Side-chain replacements in a nanobody against an archaeal ribosomal protein

The target was the ribosomal protein eL8/eL30/eS12/Gadd45 domain-containing protein from Candidatus Woesearchaeota archaeon.

Target sequence: MVAITTVIKDKKKLVFGKAETLRILKEGKLAEVFLTTNLNDKESYKRLAALTDTKVNVIKQTNDELGALCRKPYAISIIGLKK

Starting nanobody, numbered sequentially along the chain: QVQLQESGGGLVQAGGSLRLSCAASGSTSSIDIMGWYRQAPGKEREFVAGIFSNGRTNYADSVKGRFTISRDNAKNTVYLQMNSLKPEDTAVYYCAVVVTTSDSDSDGDPGFTIYWGQGTQVTVSS

Backbone model:
Amino acid sequence: MVAITTVIKDKKKLVFGKAETLRILKEGKLAEVFLTTNLNDKESYKRLAALTDTKVNVIKQTNDELGALCRKPYAISIIGLKK
Amino acid sequence: QVQLQESGGGLVQAGGSLRLSCAASGSTSSIDIMGWYRQAPGKEREFVAGIFSNGRTNYADSVKGRFTISRDNAKNTVYLQMNSLKPEDTAVYYCAVVVTTSDSDSDGDPGFTIYWGQGTQVTVSS
Repeated sequence: MVAITTVIKDKKKLVFGKAETLRILKEGKLAEVFLTTNLNDKESYKRLAALTDTKVNVIKQTNDELGALCRKPYAISIIGLKK
Repeated sequence: QVQLQESGGGLVQAGGSLRLSCAASGSTSSIDIMGWYRQAPGKEREFVAGIFSNGRTNYADSVKGRFTISRDNAKNTVYLQMNSLKPEDTAVYYCAVVVTTSDSDSDGDPGFTIYWGQGTQVTVSS
């Protein structure tokens, strides 16, 4: 399991948030998605990711904690890593 | 608002072939991704194959080289050609489609819905 703190250091390939991550995921251009522990309905996201050849990592952080780690003034429920 | 009807399942001997079809009806103008999952008795539902609207495909490792997914966008129908079938392929096969409902951040919703078919039984005997 890759630590989220390591992943967020490579900002060039990151996509933040549900809407933008979904947009890129639908094009088959995501390598990996990171789901926060308090995200509702993680199974739907896991199934969507499988359809799009995207690796799924459920991280231990909540959306508030992930937002803080990314130094954003808002909560972040999902991060994507582009191919 | 999307209804899915699978067909083409049945009983076949090992080494045989089947072709599954899944027709989508209803509010189908925004179907982005179509695919197939399967569930064997006592197991979790697992991914089989997916196809993007642009024709790109993705397969589970266990079916690569044996199964081919295709879609007919005019008919909103996805197909799964299953060749070289094994007893391990025995399962209920479910069609899945992904419809985007909104891609605007202003709405705060997830932006997608996955619709599931009722399933079609595939049984592969040795």

All structures and effects described here were computed, not measured, and may not reflect real binding.

1. G50I/V98Y/T100L/D103E was predicted to bind far worse than the parent, here the starting nanobody. In CDR3, V98 had rested on target L48 and T100 on target K26, while G50 and D103 only grazed the target. The variant could not be placed reliably. All four replacements added bulk, so crowding was plausible, but none could be singled out.

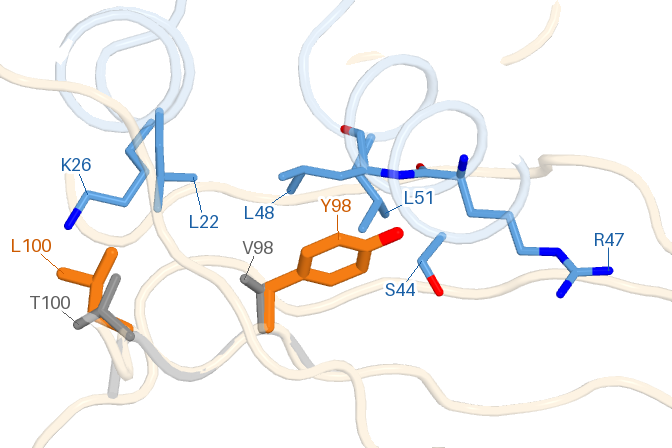
V98Y and T100L, laid onto the parent's pose near target L22, K26 and L48, with old side chains gray, new ones orange and target residues blue. These views use one predicted model apiece and draw its polar contacts as dashes; a bond that most other predictions lack is treated as absent in the text.

2. Against the parent, I33P/G35V/N58D/G111L lost on predicted affinity. I33 in CDR1 had covered target L51 and T52, N58 in CDR2 had hydrogen-bonded to the backbone of target A50, and both glycines made only glancing contact. No dependable pose emerged. One possible cost was placing an aspartate beside target D53.

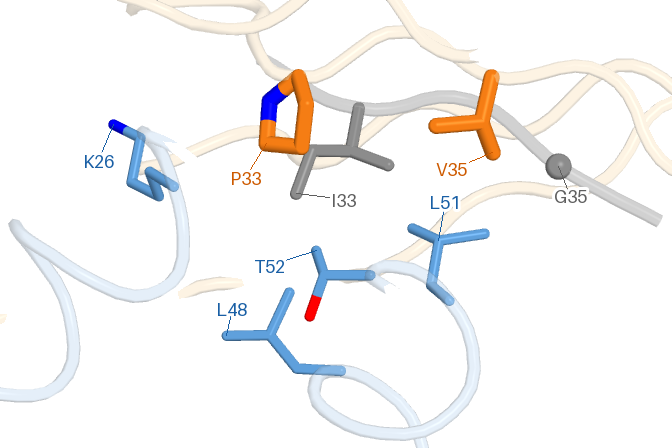
I33P and G35V with target K26, L48, L51 and T52.

3. D32N/V98I/D103T/I114Y was predicted to weaken binding greatly. It removed the charge behind the salt bridge from D32 to target K26, and enlarged V98 and I114, which both lay against target L48. With the binding mode uncertain, these effects could not be separated.

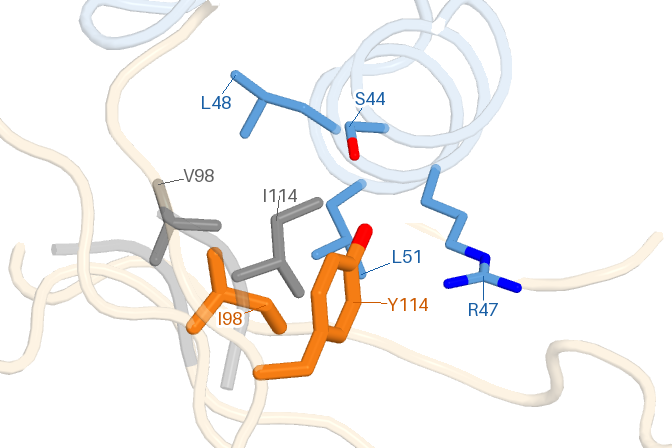
I114Y and V98I with target S44, R47, L48 and L51.

4. The predicted effect of F52V/R56F/F112L/I114V was strongly unfavorable. F52 had spanned target K26, E27, G28 and T52, and R56 had hydrogen-bonded to the backbone there. In CDR3, F112 and I114 had covered the helix bearing target L48. No convincing complex formed, perhaps because three hydrophobic side chains shrank at once.

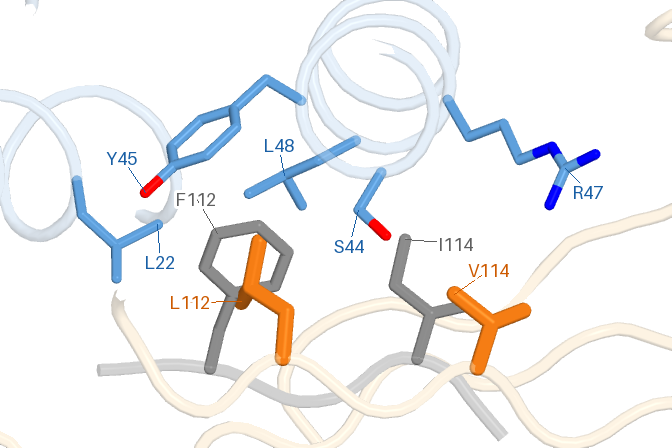
F112L and I114V with target L22, Y45, R47 and L48.

5. For G50H/I114L, computed binding was much weaker than the parent's, and the pose was unresolved. Histidine may have needed room that G50 lacked next to target L51. Alternatively, leucine's different branching may have fitted target R47 and L48 less well than I114 did.

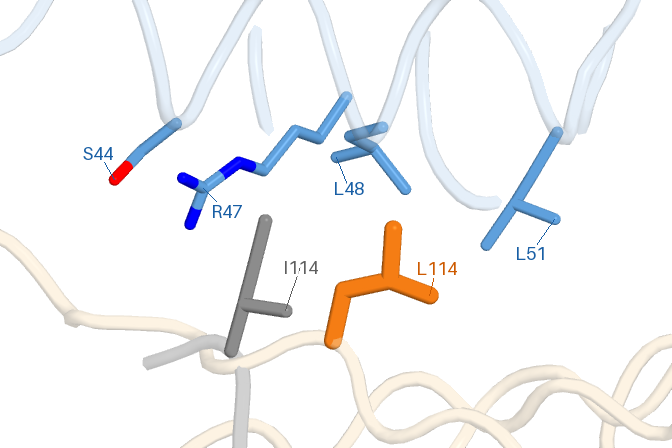
I114L with target S44, R47, L48 and L51.

6. Following T100E, the target was expected to be bound less well than by the parent. Threonine had packed against target K26, whereas glutamate formed a salt bridge with it, and framework Y37 gained contact with target A50. The new ion pair apparently did not repay the lost packing or the cost of ordering a long, flexible side chain.

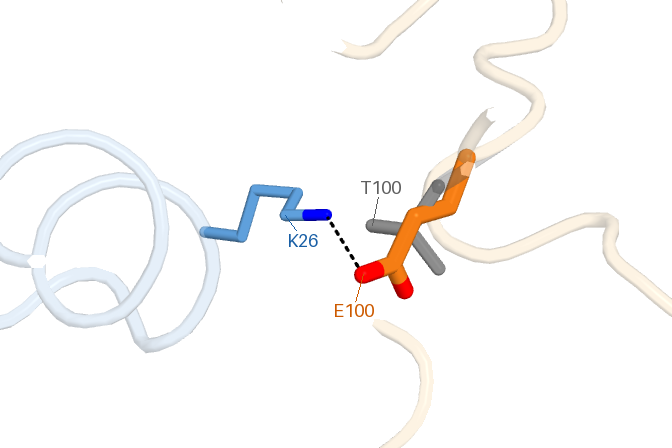
T100E with target K26.

7. G35L/N58V fell far behind the parent in predicted affinity and had no well-defined pose. Valine could not reproduce the side-chain hydrogen bonding available to N58, which had engaged the backbone of target A50. Leucine also added bulk where G35 had just brushed target L51. Either could have been responsible.

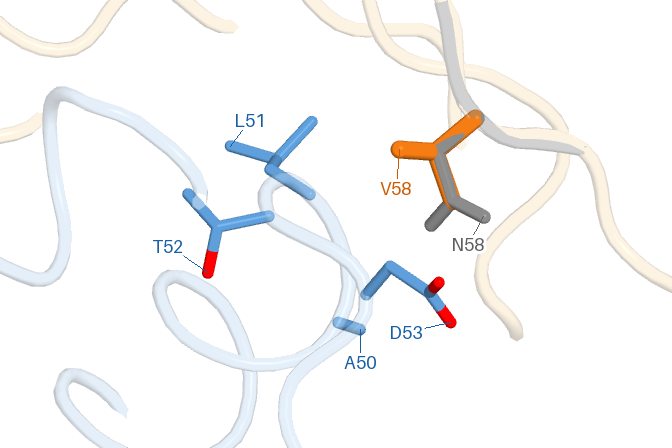
N58V, laid onto the parent's pose, with target A50, L51, T52 and D53.

8. D32S/I33Y/T100D/G111P was predicted to strengthen binding and became the parent. The salt bridge to target K26 moved from position 32 to D100, which, unlike the earlier glutamate, also packed against the lysine. Y33 kept isoleucine's contacts and hydrogen-bonded to the backbone of target L51. P111 settled on target L22, which glycine had scarcely reached, and may have stiffened CDR3. Some framework contacts through Y37 and F47 were lost, and no single replacement could take the credit.

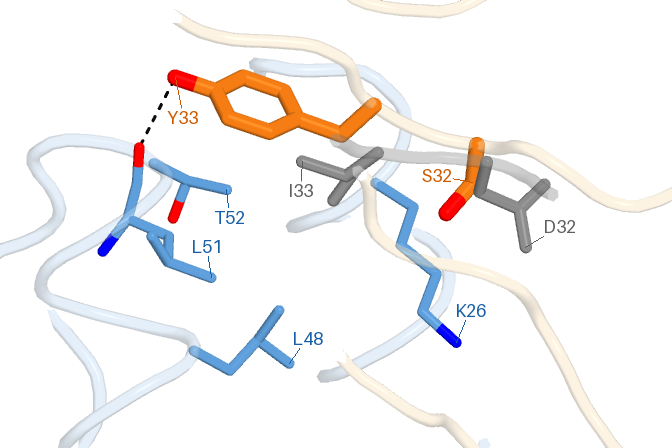
I33Y and D32S with target K26, L48, L51 and T52.

9. V98T/P110L/F112W/I114W had a strongly unfavorable predicted effect. These CDR3 positions had together covered the target surface from D41 to L51, including Y45 and L48. The variant found no reliable placement, possibly because two tryptophans overfilled a closely fitted surface while threonine made it more polar.

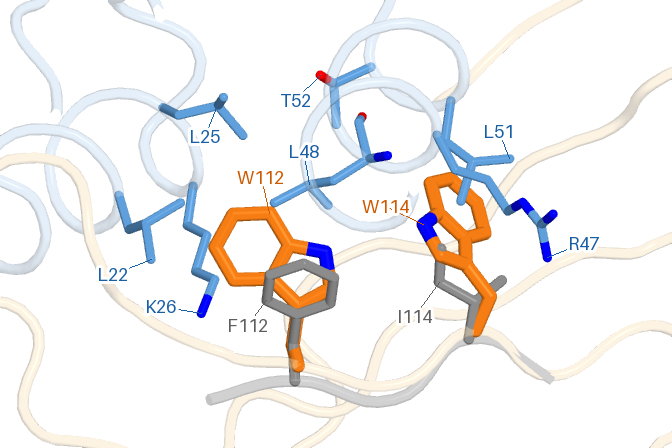
F112W and I114W, laid onto the parent's pose, with target L22, R47, L48 and L51.

10. With F52N/G108S, computed binding improved, and both replacements were carried forward. N52 kept only the contact with target K26 from the phenylalanine's broad footprint, while S108 reached target N40, where glycine had made no steady contact. Binder S32 gained a hydrogen bond to target K26, although D100 lost its packing there. The gain could have come from either replacement.

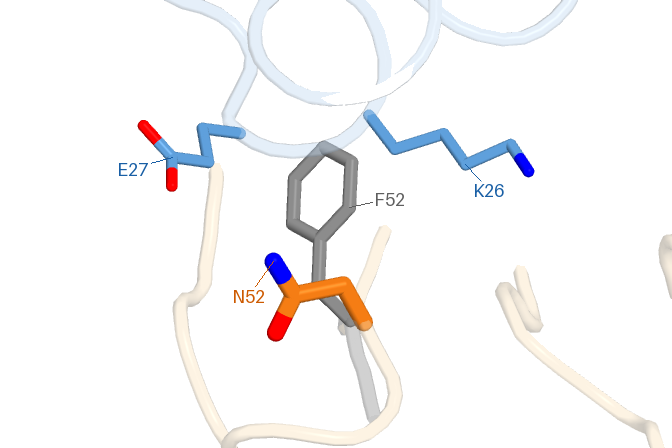
F52N with target K26 and E27, the old binder laid onto the new pose.

11. Following N52H, the target was predicted to be bound less well. Histidine added a hydrogen bond to the backbone of target K26 and a contact with target E27, but binder Y33 lost its packing on that lysine. The ring may have disturbed its neighbor, though the contacts did not clearly explain the decline.

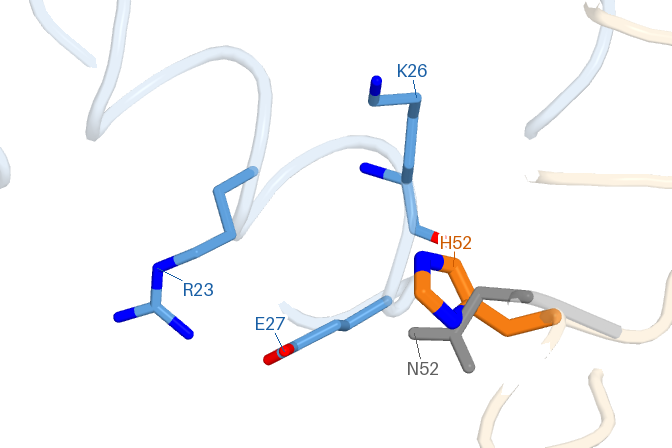
N52H with target R23, K26 and E27.

12. S32E/I114V lost heavily to the parent on predicted affinity. S32 had hydrogen-bonded to target K26, and I114 had lain across target R47, L48 and L51. The variant's position was uncertain. Glutamate may have crowded a lysine already paired with binder D100, or valine may have left a gap.

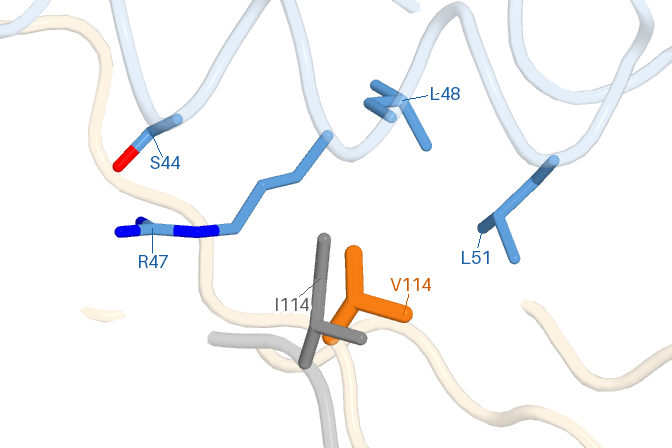
I114V with target S44, R47, L48 and L51.

13. N58D/I114T was predicted to weaken binding sharply, with no trustworthy pose. In this parent N58 only skimmed target T52 and K83, so there was little direct contact to lose, although the added charge might have mattered. Threonine put a smaller, polar group against target L48 and L51, a plausible but unproven cause.

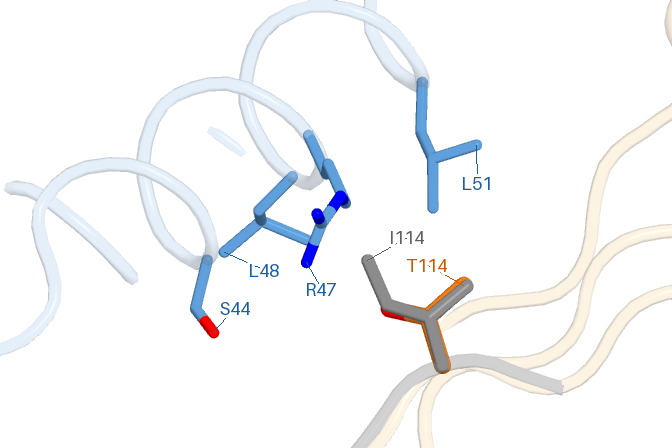
I114T, laid onto the parent's pose, with target S44, R47, L48 and L51.

14. The modelled effect of D100W was strongly unfavorable. Tryptophan packed on target L22, K26 and L48, and binder Y33 gained hydrogen bonds to the target backbone. However, the salt bridge to target K26 disappeared, along with the hydrogen bond from binder S32. This suggested that a compact polar partner suited the lysine better than extra buried surface.

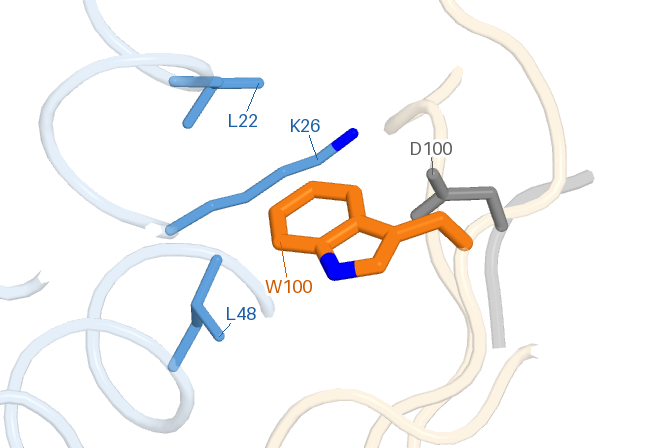
D100W with target L22, K26 and L48.

15. With Y33V, computed binding was far stronger, and this variant became the parent. Tyrosine had by then been touching target K26 and T52; valine kept both and also reached target L48 and L51. Framework Y37 regained its hydrogen bond to the backbone of target R47, and F47 returned to target A50, although S32 lost its hydrogen bond. The smaller side chain probably let the nanobody sit more snugly on the helix.

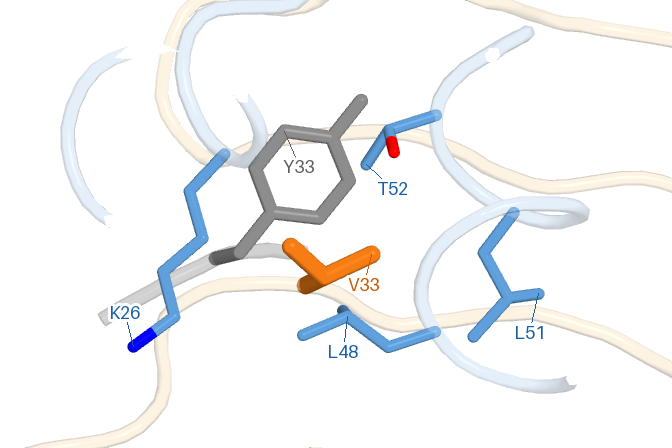
Y33V with target K26, L48, L51 and T52.

16. Following N52L/D107P, the target was expected to be bound about as well as by the parent, which was retained. N52 had been hydrogen-bonding to the backbone of target K26 and E27; leucine instead packed on target E27 and T52, while binder N54 picked up a backbone bond to target E27. These exchanges may have balanced. P107 preserved aspartate's main-chain hydrogen bond to target K18.

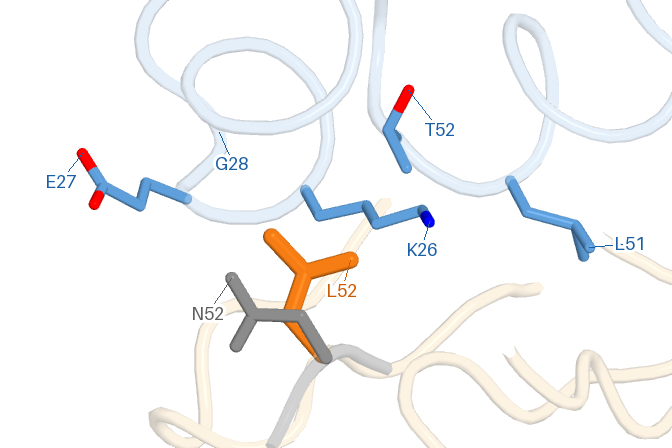
N52L with target K26, E27, G28 and T52.

17. F112N lost badly on predicted affinity, and no credible complex remained. The phenylalanine had nestled among target L22, S44, Y45 and L48, a largely hydrophobic patch that a small amide could hardly fill. As a lone replacement, this was direct evidence that the modelled interface depended on F112.

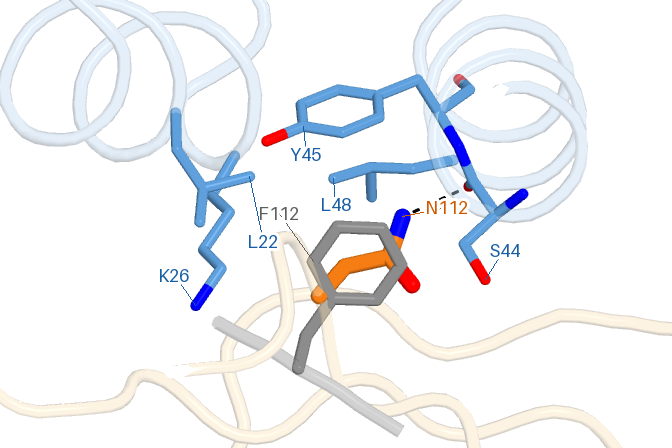
F112N with target L22, S44, Y45 and L48.

18. D107Y was predicted to leave binding essentially unchanged and was not kept. The main-chain hydrogen bond from D107 to target K18 gave way to a faint contact, suggesting that this CDR3 position contributed little.

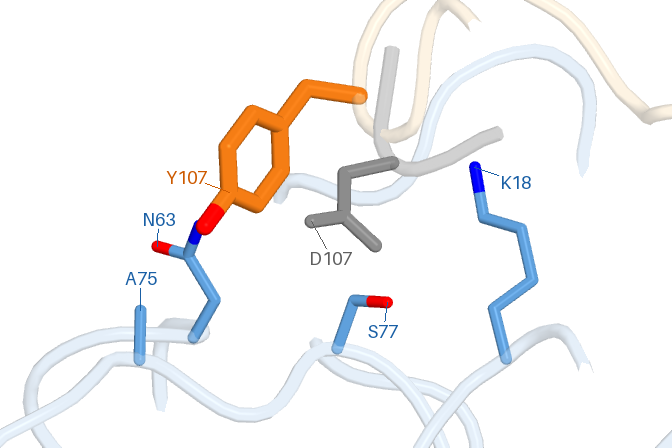
D107Y with target K18, N63, A75 and S77.

The best design overall was variant 15, carrying D32S/I33V/F52N/T100D/G108S/G111P. It was predicted to bind far better than the starting nanobody, with a well-defined interface.

Final sequence: QVQLQESGGGLVQAGGSLRLSCAASGSTSSISVMGWYRQAPGKEREFVAGINSNGRTNYADSVKGRFTISRDNAKNTVYLQMNSLKPEDTAVYYCAVVVDTSDSDSDSDPPFTIYWGQGTQVTVSS

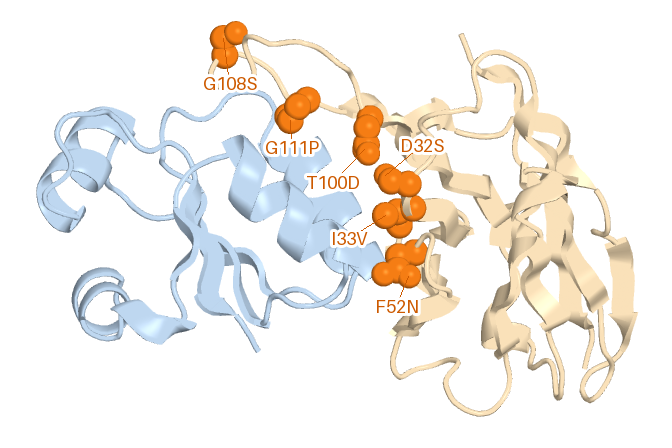
The final complex, with the target pale blue, the binder pale orange and side chains that differ from the start as orange spheres.

The predictions favored close hydrophobic cover of target L22, Y45, L48 and L51. On the binder, that meant phenylalanine at 112 and a compact valine rather than tyrosine at 33, supported by V98, P110, P111 and I114. Framework Y37 and F47, with N58, held the stretch from target R47 to D53. Target K26 was best served by a short aspartate at 100. Position 52 accommodated asparagine or, alongside D107P, leucine, and position 107 was permissive.

The predictions argued against a small polar residue at 112, glutamate or tryptophan at 100, and histidine at 52. Every variant that altered G35, G50, N58, V98 or I114 also fared worse, though always with other replacements present, so those warnings were less certain. Overall, a close fit appeared to matter more than added bulk or an extra polar bond.